Side-chain edits in a minibinder against a putative pre-16S rRNA nuclease

A methionine on a target loop sits at the heart of this site, touched by both of the binder's first two helices. The target is a putative pre-16S rRNA nuclease from the Parcubacteria group, and the binder has 77 residues. All structures here are model-generated, and the effects on binding are predicted from them rather than measured.

Target sequence: MKYLGIDYGTKRVGLAVVPEGGTMAFPLYVIVNSSSLVDDIVAICAKERVSTIVIGNSLNNSNEPNPLMKKVIPFADALKDKTGLPIEFMNEAFSSREAMHLQGDNAMNDASAAAIVLQSYLDSIQPDFFESLDDE

Starting binder: PEKIRKLIYEIIDFVKEHPELAPSLIYEVEFIQNDIVRLRPEPNGEKAKEAFEEFKKEEKITAEVVISALEQFLKLL

In silico complex, binder last:
Amino acid sequence: MKYLGIDYGTKRVGLAVVPEGGTMAFPLYVIVNSSSLVDDIVAICAKERVSTIVIGNSLNNSNEPNPLMKKVIPFADALKDKTGLPIEFMNEAFSSREAMHLQGDNAMNDASAAAIVLQSYLDSIQPDFFESLDDE
Amino acid sequence: PEKIRKLIYEIIDFVKEHPELAPSLIYEVEFIQNDIVRLRPEPNGEKAKEAFEEFKKEEKITAEVVISALEQFLKLL
């Protein structure tokens, strides 16, 4: 199973990956949200041999619904149509660690945010991977 | 510790495949350092913090810099 995580933004889209057989999500790319966005991601899915796409649904700073969902839904539908891959959504509430990732104006911050989304998804389906620090 | 060792090798494998992405892995390297601090008695936790601080001081974070830091962490497990 090789997962691609997507942090959708109006100007930039962050991408992350969990390598096949891996348990950790890595930031991969930041690409421009242009008219070729879907085709760019389809090409990346083929190159990286992705089997599942996870799209983040980030809240704004006031924890209100993100208006981006009106753009994200048709984007996800187009990806599903062109790739044939399952599309999963992962809602993210802001946390101290996630807020630190989103505070910088670094070009790779969007890819790091995608990695957080993807890691959270993995933890939700593989509780042993979340790693209990108390060794439960 | 075997889960931490697996994570270290996952990071090493990723950066070897994508060496241009080494600067974006600072948080992953920090995550490993934090795990060693939590799981190992002193002086290993302090040594892990020192290795991470030296890693952060590198002017250019290359794949070799990331791998070198992680190999130091392996010795502290």

At the start, binder helix 1 lays L7, E10, I11 and F14 along the target loop around that methionine, M24, and the strand carrying F26 and L28. Binder helix 2 adds L21, S24, L25, Y27, E28 and F31. Each design is made from the running best and compared with it, and its edits carry forward only if it ranks higher.

1. Problem: What follows from E to Y at position 10, in helix 1? Solution: The predicted effect is strongly negative. Binder E10 rests against target G22 and T23, hydrogen bonding to the T23 side chain and the backbone of T23 and M24. With tyrosine, the model cannot place the binder reliably. A bulky ring probably cannot reproduce the carboxylate's hold on this loop.

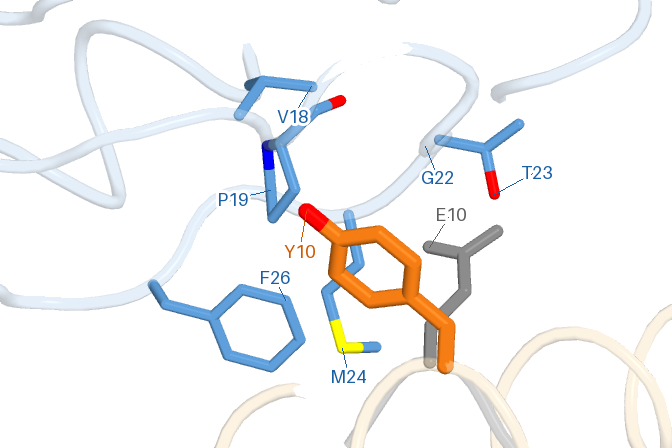
E to Y at position 10, laid onto the earlier pose, with the old side chain gray, the new one orange, and target residues including G22, T23 and M24 blue. These views use one predicted model apiece and draw its polar contacts as dashes; the description keeps to bonds found in a majority of the models.

2. Problem: How does S to M at position 24, in helix 2, fare? Solution: The predicted effect is neutral, so serine stays. Both side chains touch target P27 and M108, and the longer one finds no new partner.

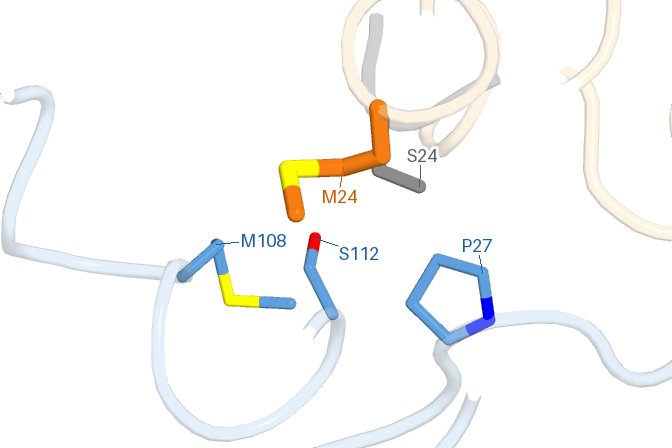
S to M at position 24, with target P27, M108 and S112.

3. Problem: What about I to P at position 11 with L to E at position 21? Solution: The pair is computed to be unfavorable. Binder I11 lies against target M24 and F26, and binder L21 against target L28; the new design has no dependable pose. Proline may distort helix 1, and glutamate may be poorly suited to a nonpolar neighbor, but neither effect is isolated.

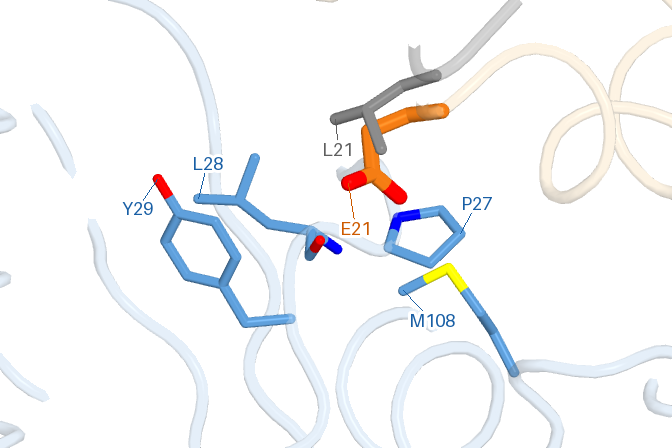
L to E at position 21, with target P27, L28 and Y29.

4. Problem: What does F to D at position 31, in helix 2, do? Solution: Predicted binding is about the same, and phenylalanine stays. The ring contacts target M24, whereas aspartate only grazes target H101. This particular contact with M24 therefore seems dispensable in the starting design.

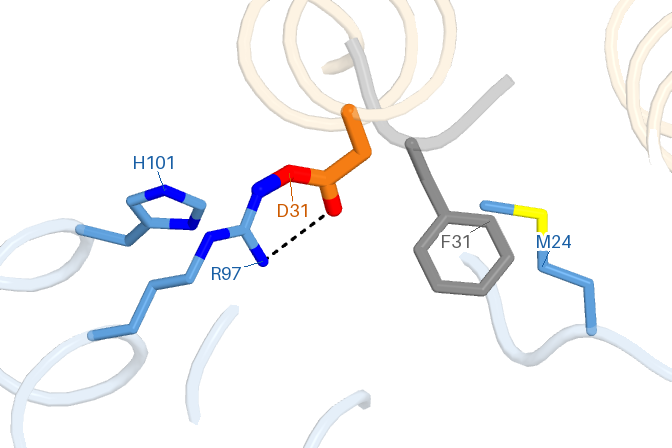
F to D at position 31, with target M24, R97 and H101.

5. Problem: How do H to G at position 18 and R to I at position 38 fare together? Solution: This design is less likely to bind, by the model. Binder H18, in a loop, only brushes target L28 and E48, as R38 in helix 2 does target L133. The new pose is uncertain, and such light contacts do not explain the loss. Glycine may loosen the link between the helices.

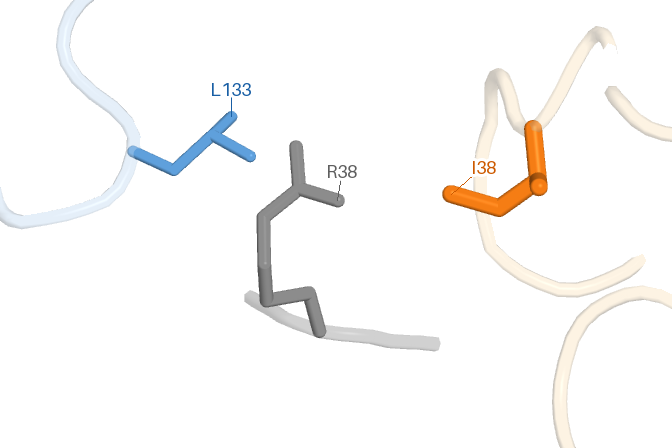
R to I at position 38, laid onto the earlier pose, with target L133.

6. Problem: What comes of I to H at position 11 with R to L at position 38? Solution: The predicted effect is negative. No clear binding arrangement emerges. Polar histidine may suit target M24 and F26 less well than isoleucine, though replacing the arginine near target L133 could also contribute.

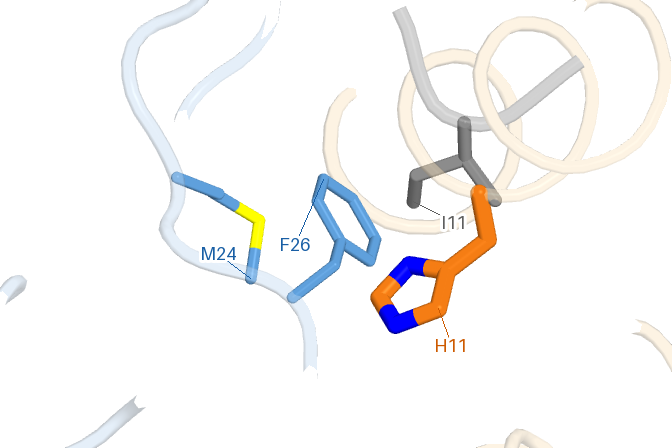
I to H at position 11, with target M24 and F26.

7. Problem: Helix 2 takes Y to M at position 27 and E to Q at position 28. What happens? Solution: The pair is computed to be favorable, making this the running best. The pose shifts, and binder M27 meets target L102 and I116, where tyrosine meets H101. Binder Q28 keeps the contacts with target M24 and F26 and adds a hydrogen bond to the A25 backbone. An amide can donate a hydrogen bond where a carboxylate cannot, and flexible methionine suits nonpolar surfaces, so either edit may help.

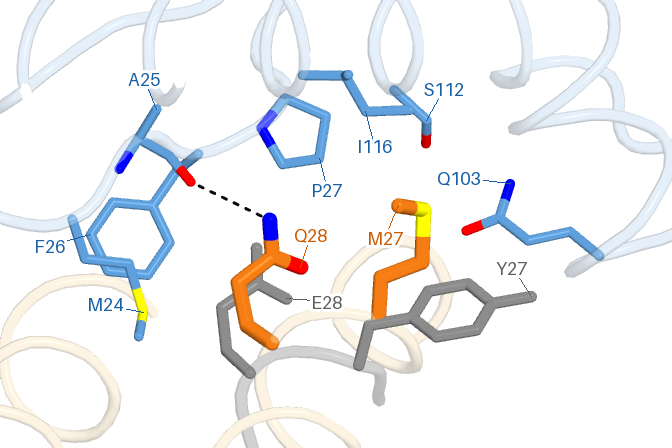
Y to M at position 27 and E to Q at position 28, with target M24, A25, F26 and I116.

8. Problem: What about I to F at position 11 with M to Y at position 27? Solution: By the model, binding becomes less likely. Binder F11 still touches target M24 and F26, while Y27 keeps target I116 but loses L102. Binder L21 gains target M108 and binder I32 gains target M24, yet E10 loses its contact with target G22 and its hydrogen bonds to T23. Either larger ring might nudge the binder off that loop.

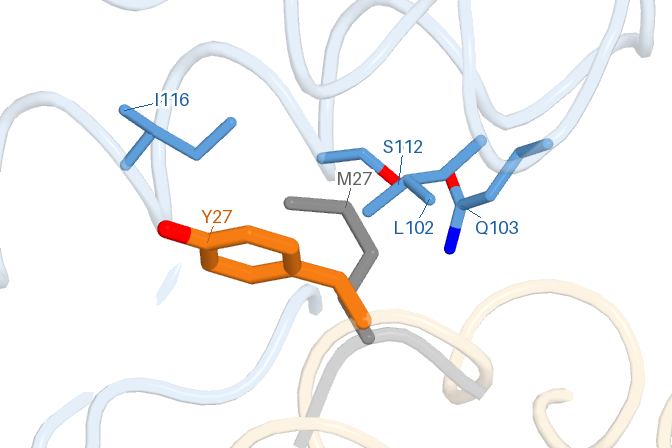
M to Y at position 27, with target L102, Q103 and I116.

9. Problem: What follows from E to R at position 10 with L to D at position 21? Solution: The combination is computed to be highly unfavorable. The model settles on no pose. Arginine cannot accept hydrogen bonds from the backbone of target T23 and M24 as glutamate can, and aspartate would put a charge beside target L28. Both may cost something.

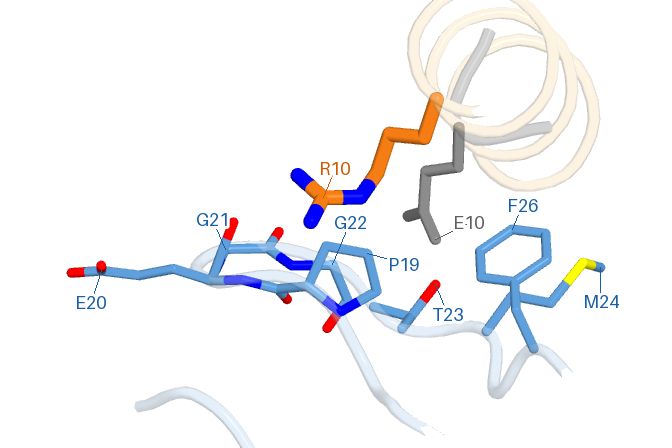
E to R at position 10, laid onto the earlier pose, with target G22, T23 and M24.

10. Problem: How do E to W at position 10 and Q to M at position 28 fare? Solution: The design is far less likely to bind, by the model. Its placement is unresolved. The edits remove side chains that hydrogen bond to target T23, M24 and A25, and added nonpolar bulk probably cannot stand in for them.

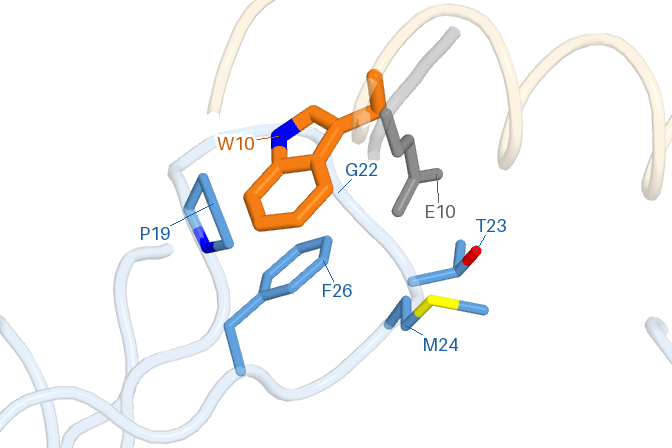
E to W at position 10, laid onto the earlier pose, with target T23, M24 and F26.

11. Problem: What do L to F at position 21 and F to Q at position 31 do? Solution: Their predicted effect is negative. The original residues touch target L28 and M24 respectively, and the new contacts cannot be assigned with confidence. Since position 31 tolerates aspartate in design 4, a poorly fitting ring at 21 is the likelier cause, though it is not tested alone.

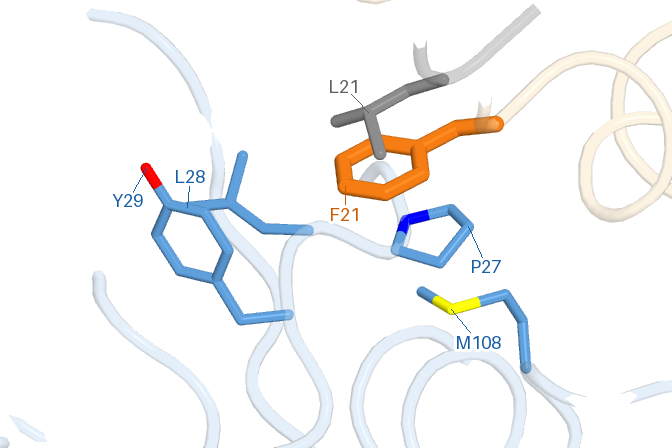
L to F at position 21, with target P27, L28 and M108.

12. Problem: What comes of E to T at position 10 with S to I at position 24? Solution: A large negative effect is predicted. No reliable pose results. Threonine is polar, but is probably too short to copy glutamate's bonds to target T23 and M24. Branched isoleucine might also fit poorly by target P27 and M108, although methionine is tolerated there.

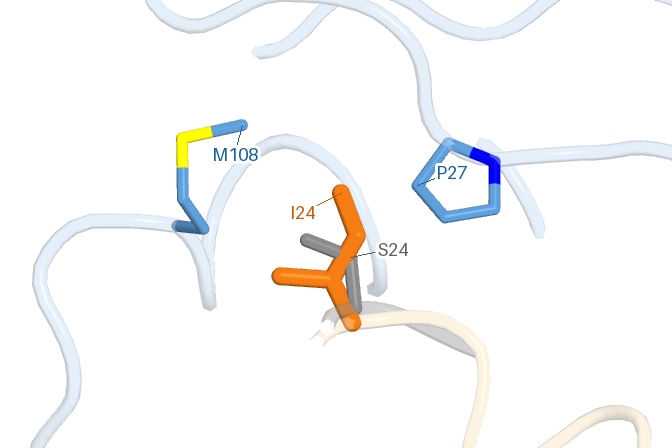
S to I at position 24, with target P27 and M108.

13. Problem: What about E to Y at position 2, in helix 1, with D to L at position 35, in helix 2? Solution: The predicted effect is positive, and both edits carry forward. Neither old residue has a steady target partner. Binder L35 now rests on target L133, while Y2 skims target E136. Binder K6 and L7 also gain target F129, and the K3 backbone hydrogen bonds to target E136. Together the edits appear to extend the interface along the target's C-terminal helix, with its nonpolar side chains.

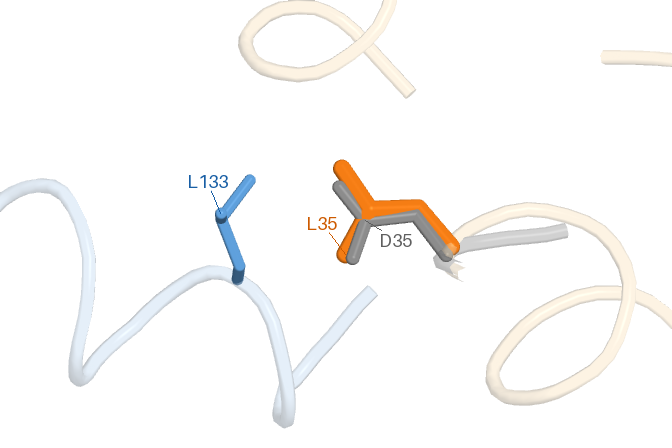
D to L at position 35, with target L133.

14. Problem: How does E to Y at position 10 fare in this running best? Solution: It is computed to be strongly unfavorable. Binder Y10 touches target P19, G22, M24 and F26 and hydrogen bonds to the P19 backbone, but the bonds to T23 and M24 are gone. Binder K3 trades target L133 for S132, and binder K6 loses target F129. Broader contact apparently cannot replace glutamate's specific bonds.

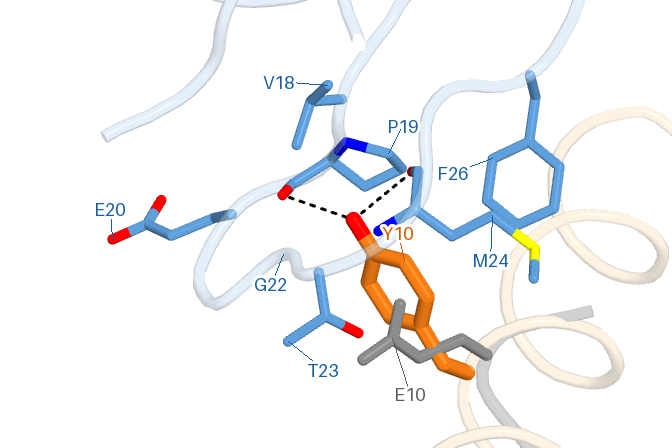
E to Y at position 10, with target P19, G22, T23, M24 and F26.

15. Problem: Helix 1 takes L to Y at position 7 and E to I at position 10. What happens? Solution: Binding is much less likely, by the model. Binder L7 nestles among target M24, F129 and F130, whereas the new design cannot be positioned with confidence. Tyrosine may crowd that cluster, but isoleucine's lack of side-chain hydrogen bonds to the loop could suffice to explain the drop.

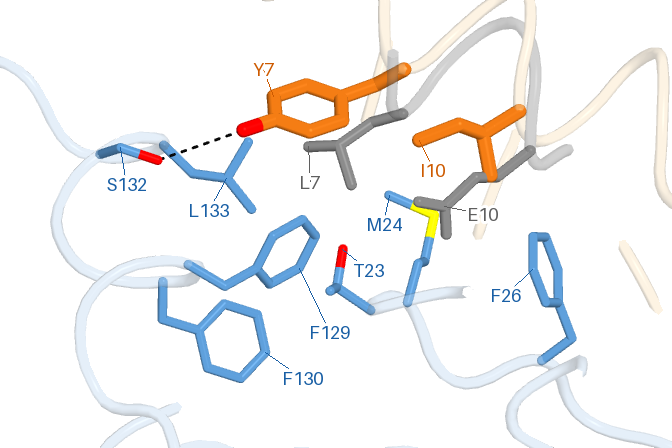
L to Y at position 7 and E to I at position 10, with target T23, M24, F129 and F130.

16. Problem: What does L to T at position 21 do? Solution: The design is more likely to bind, by the model, and becomes the running best. Threonine keeps the contact with target L28, which binder H18 now also presses against, while binder L25 loses target F26. A small, uncharged residue early in helix 2 may let the neighboring binder loop settle closer.

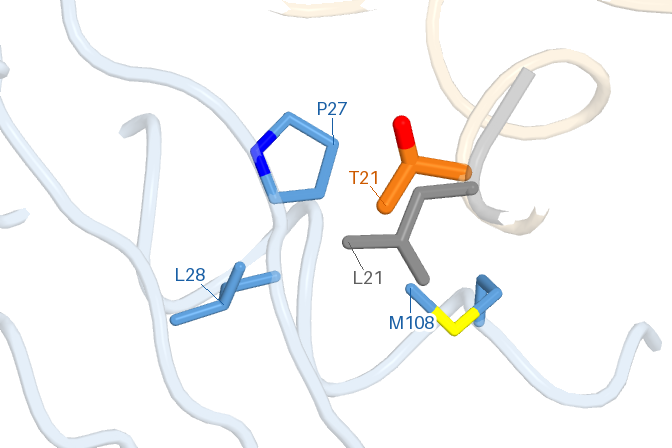
L to T at position 21, with target P27, L28 and M108.

17. Problem: What follows from L to I at position 7 with Q to S at position 28? Solution: The predicted effect is negative. Binder I7 keeps target F129 and F130 but trades M24 for L133. Binder S28 hardly reaches target M24 and loses F26 and the A25 bond. Contacts shift elsewhere too: binder K6 and H18 gain hydrogen bonds to target G21 and E48, while binder M27 leaves target I116. Thinner coverage around target M24 plausibly outweighs the gains.

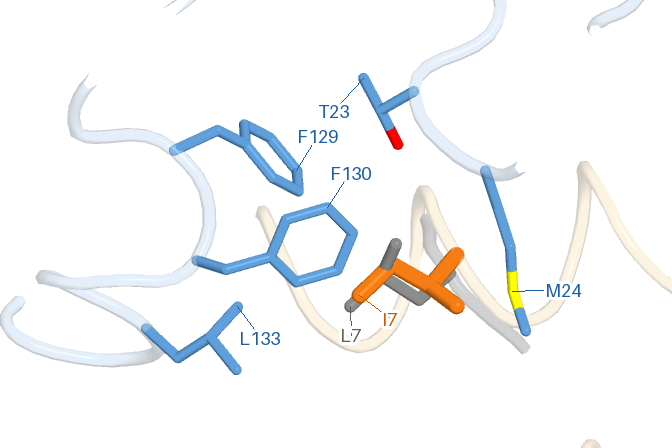
L to I at position 7, with target M24, F129, F130 and L133.

18. Problem: How do Q to M at position 28 and L to Y at position 39, both in helix 2, fare? Solution: They are computed to be unfavorable. Binder M28 keeps target F26 but loses M24 and the A25 bond. Binder Y39 retains target L133 and adds D134. Despite some gains elsewhere, binder Y2 and K3 lose their backbone bonds to target E136, and binder M27 loses target I116. The missing amide is a plausible cause, but is not isolated.

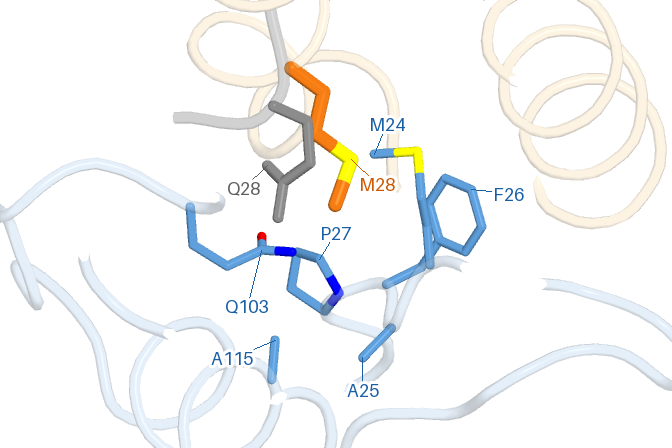
Q to M at position 28, with target M24, A25 and F26.

19. Problem: What about P to K at position 1 with H to L at position 18? Solution: The predicted effect is strongly negative. Binder P1, at the chain's tip, scarcely meets target E136, and binder H18 lies against target L28; the edited binder has no trustworthy pose. Leucine should suit a nonpolar partner, so these contacts do not explain so large a loss.

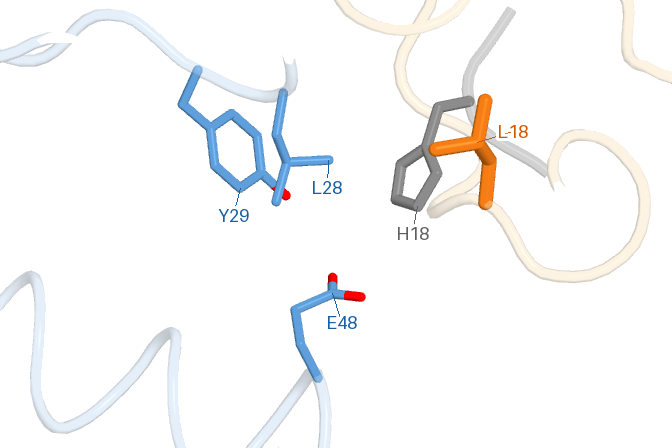
H to L at position 18, with target L28, Y29 and E48.

The overall best is design 16, which by the model is far more likely to bind than the start and has a confidently predicted interface. It carries E to Y at position 2, L to T at position 21, Y to M at position 27, E to Q at position 28 and D to L at position 35.

Final binder: PYKIRKLIYEIIDFVKEHPETAPSLIMQVEFIQNLIVRLRPEPNGEKAKEAFEEFKKEEKITAEVVISALEQFLKLL

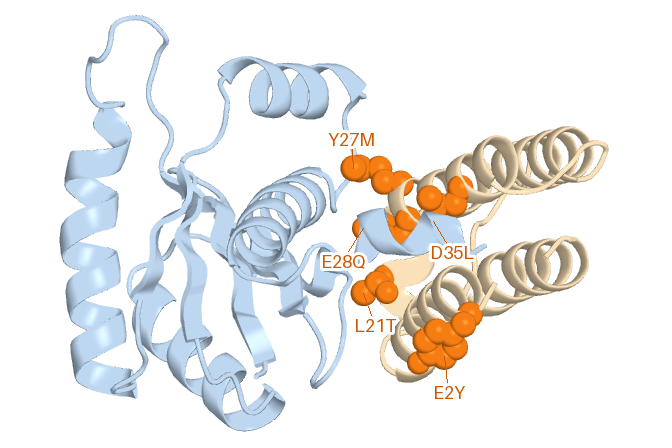
The whole final complex, with the target pale blue, the binder pale orange, and side chains that differ from the start as orange spheres.

Above all, the predictions favor glutamate at binder position 10, hydrogen bonded to the target loop at T23 and M24. Every design that replaces it fares far worse, though only tyrosine is tested alone. They also favor glutamine at 28, whose amide reaches the backbone of target A25, and methionine at 27, which ends up against target M100 and I116; the evidence for both comes from paired edits.

Around these, the favored design keeps nonpolar side chains: L7 against target M24, F129 and F130, I11 against target M24 and F26, the unedited F14 against target V17, F26 and L28, and L35 and L39 against target L133. Beside target L28, the model prefers a small threonine at 21, with H18 retained. Positions 24 and 31 each tolerate a very different side chain in the starting design. With the caution that paired edits require, the predictions argue against proline or rings at 11, charged or aromatic residues at 21, and giving up the leucine at 7, the histidine at 18 or the amide at 28.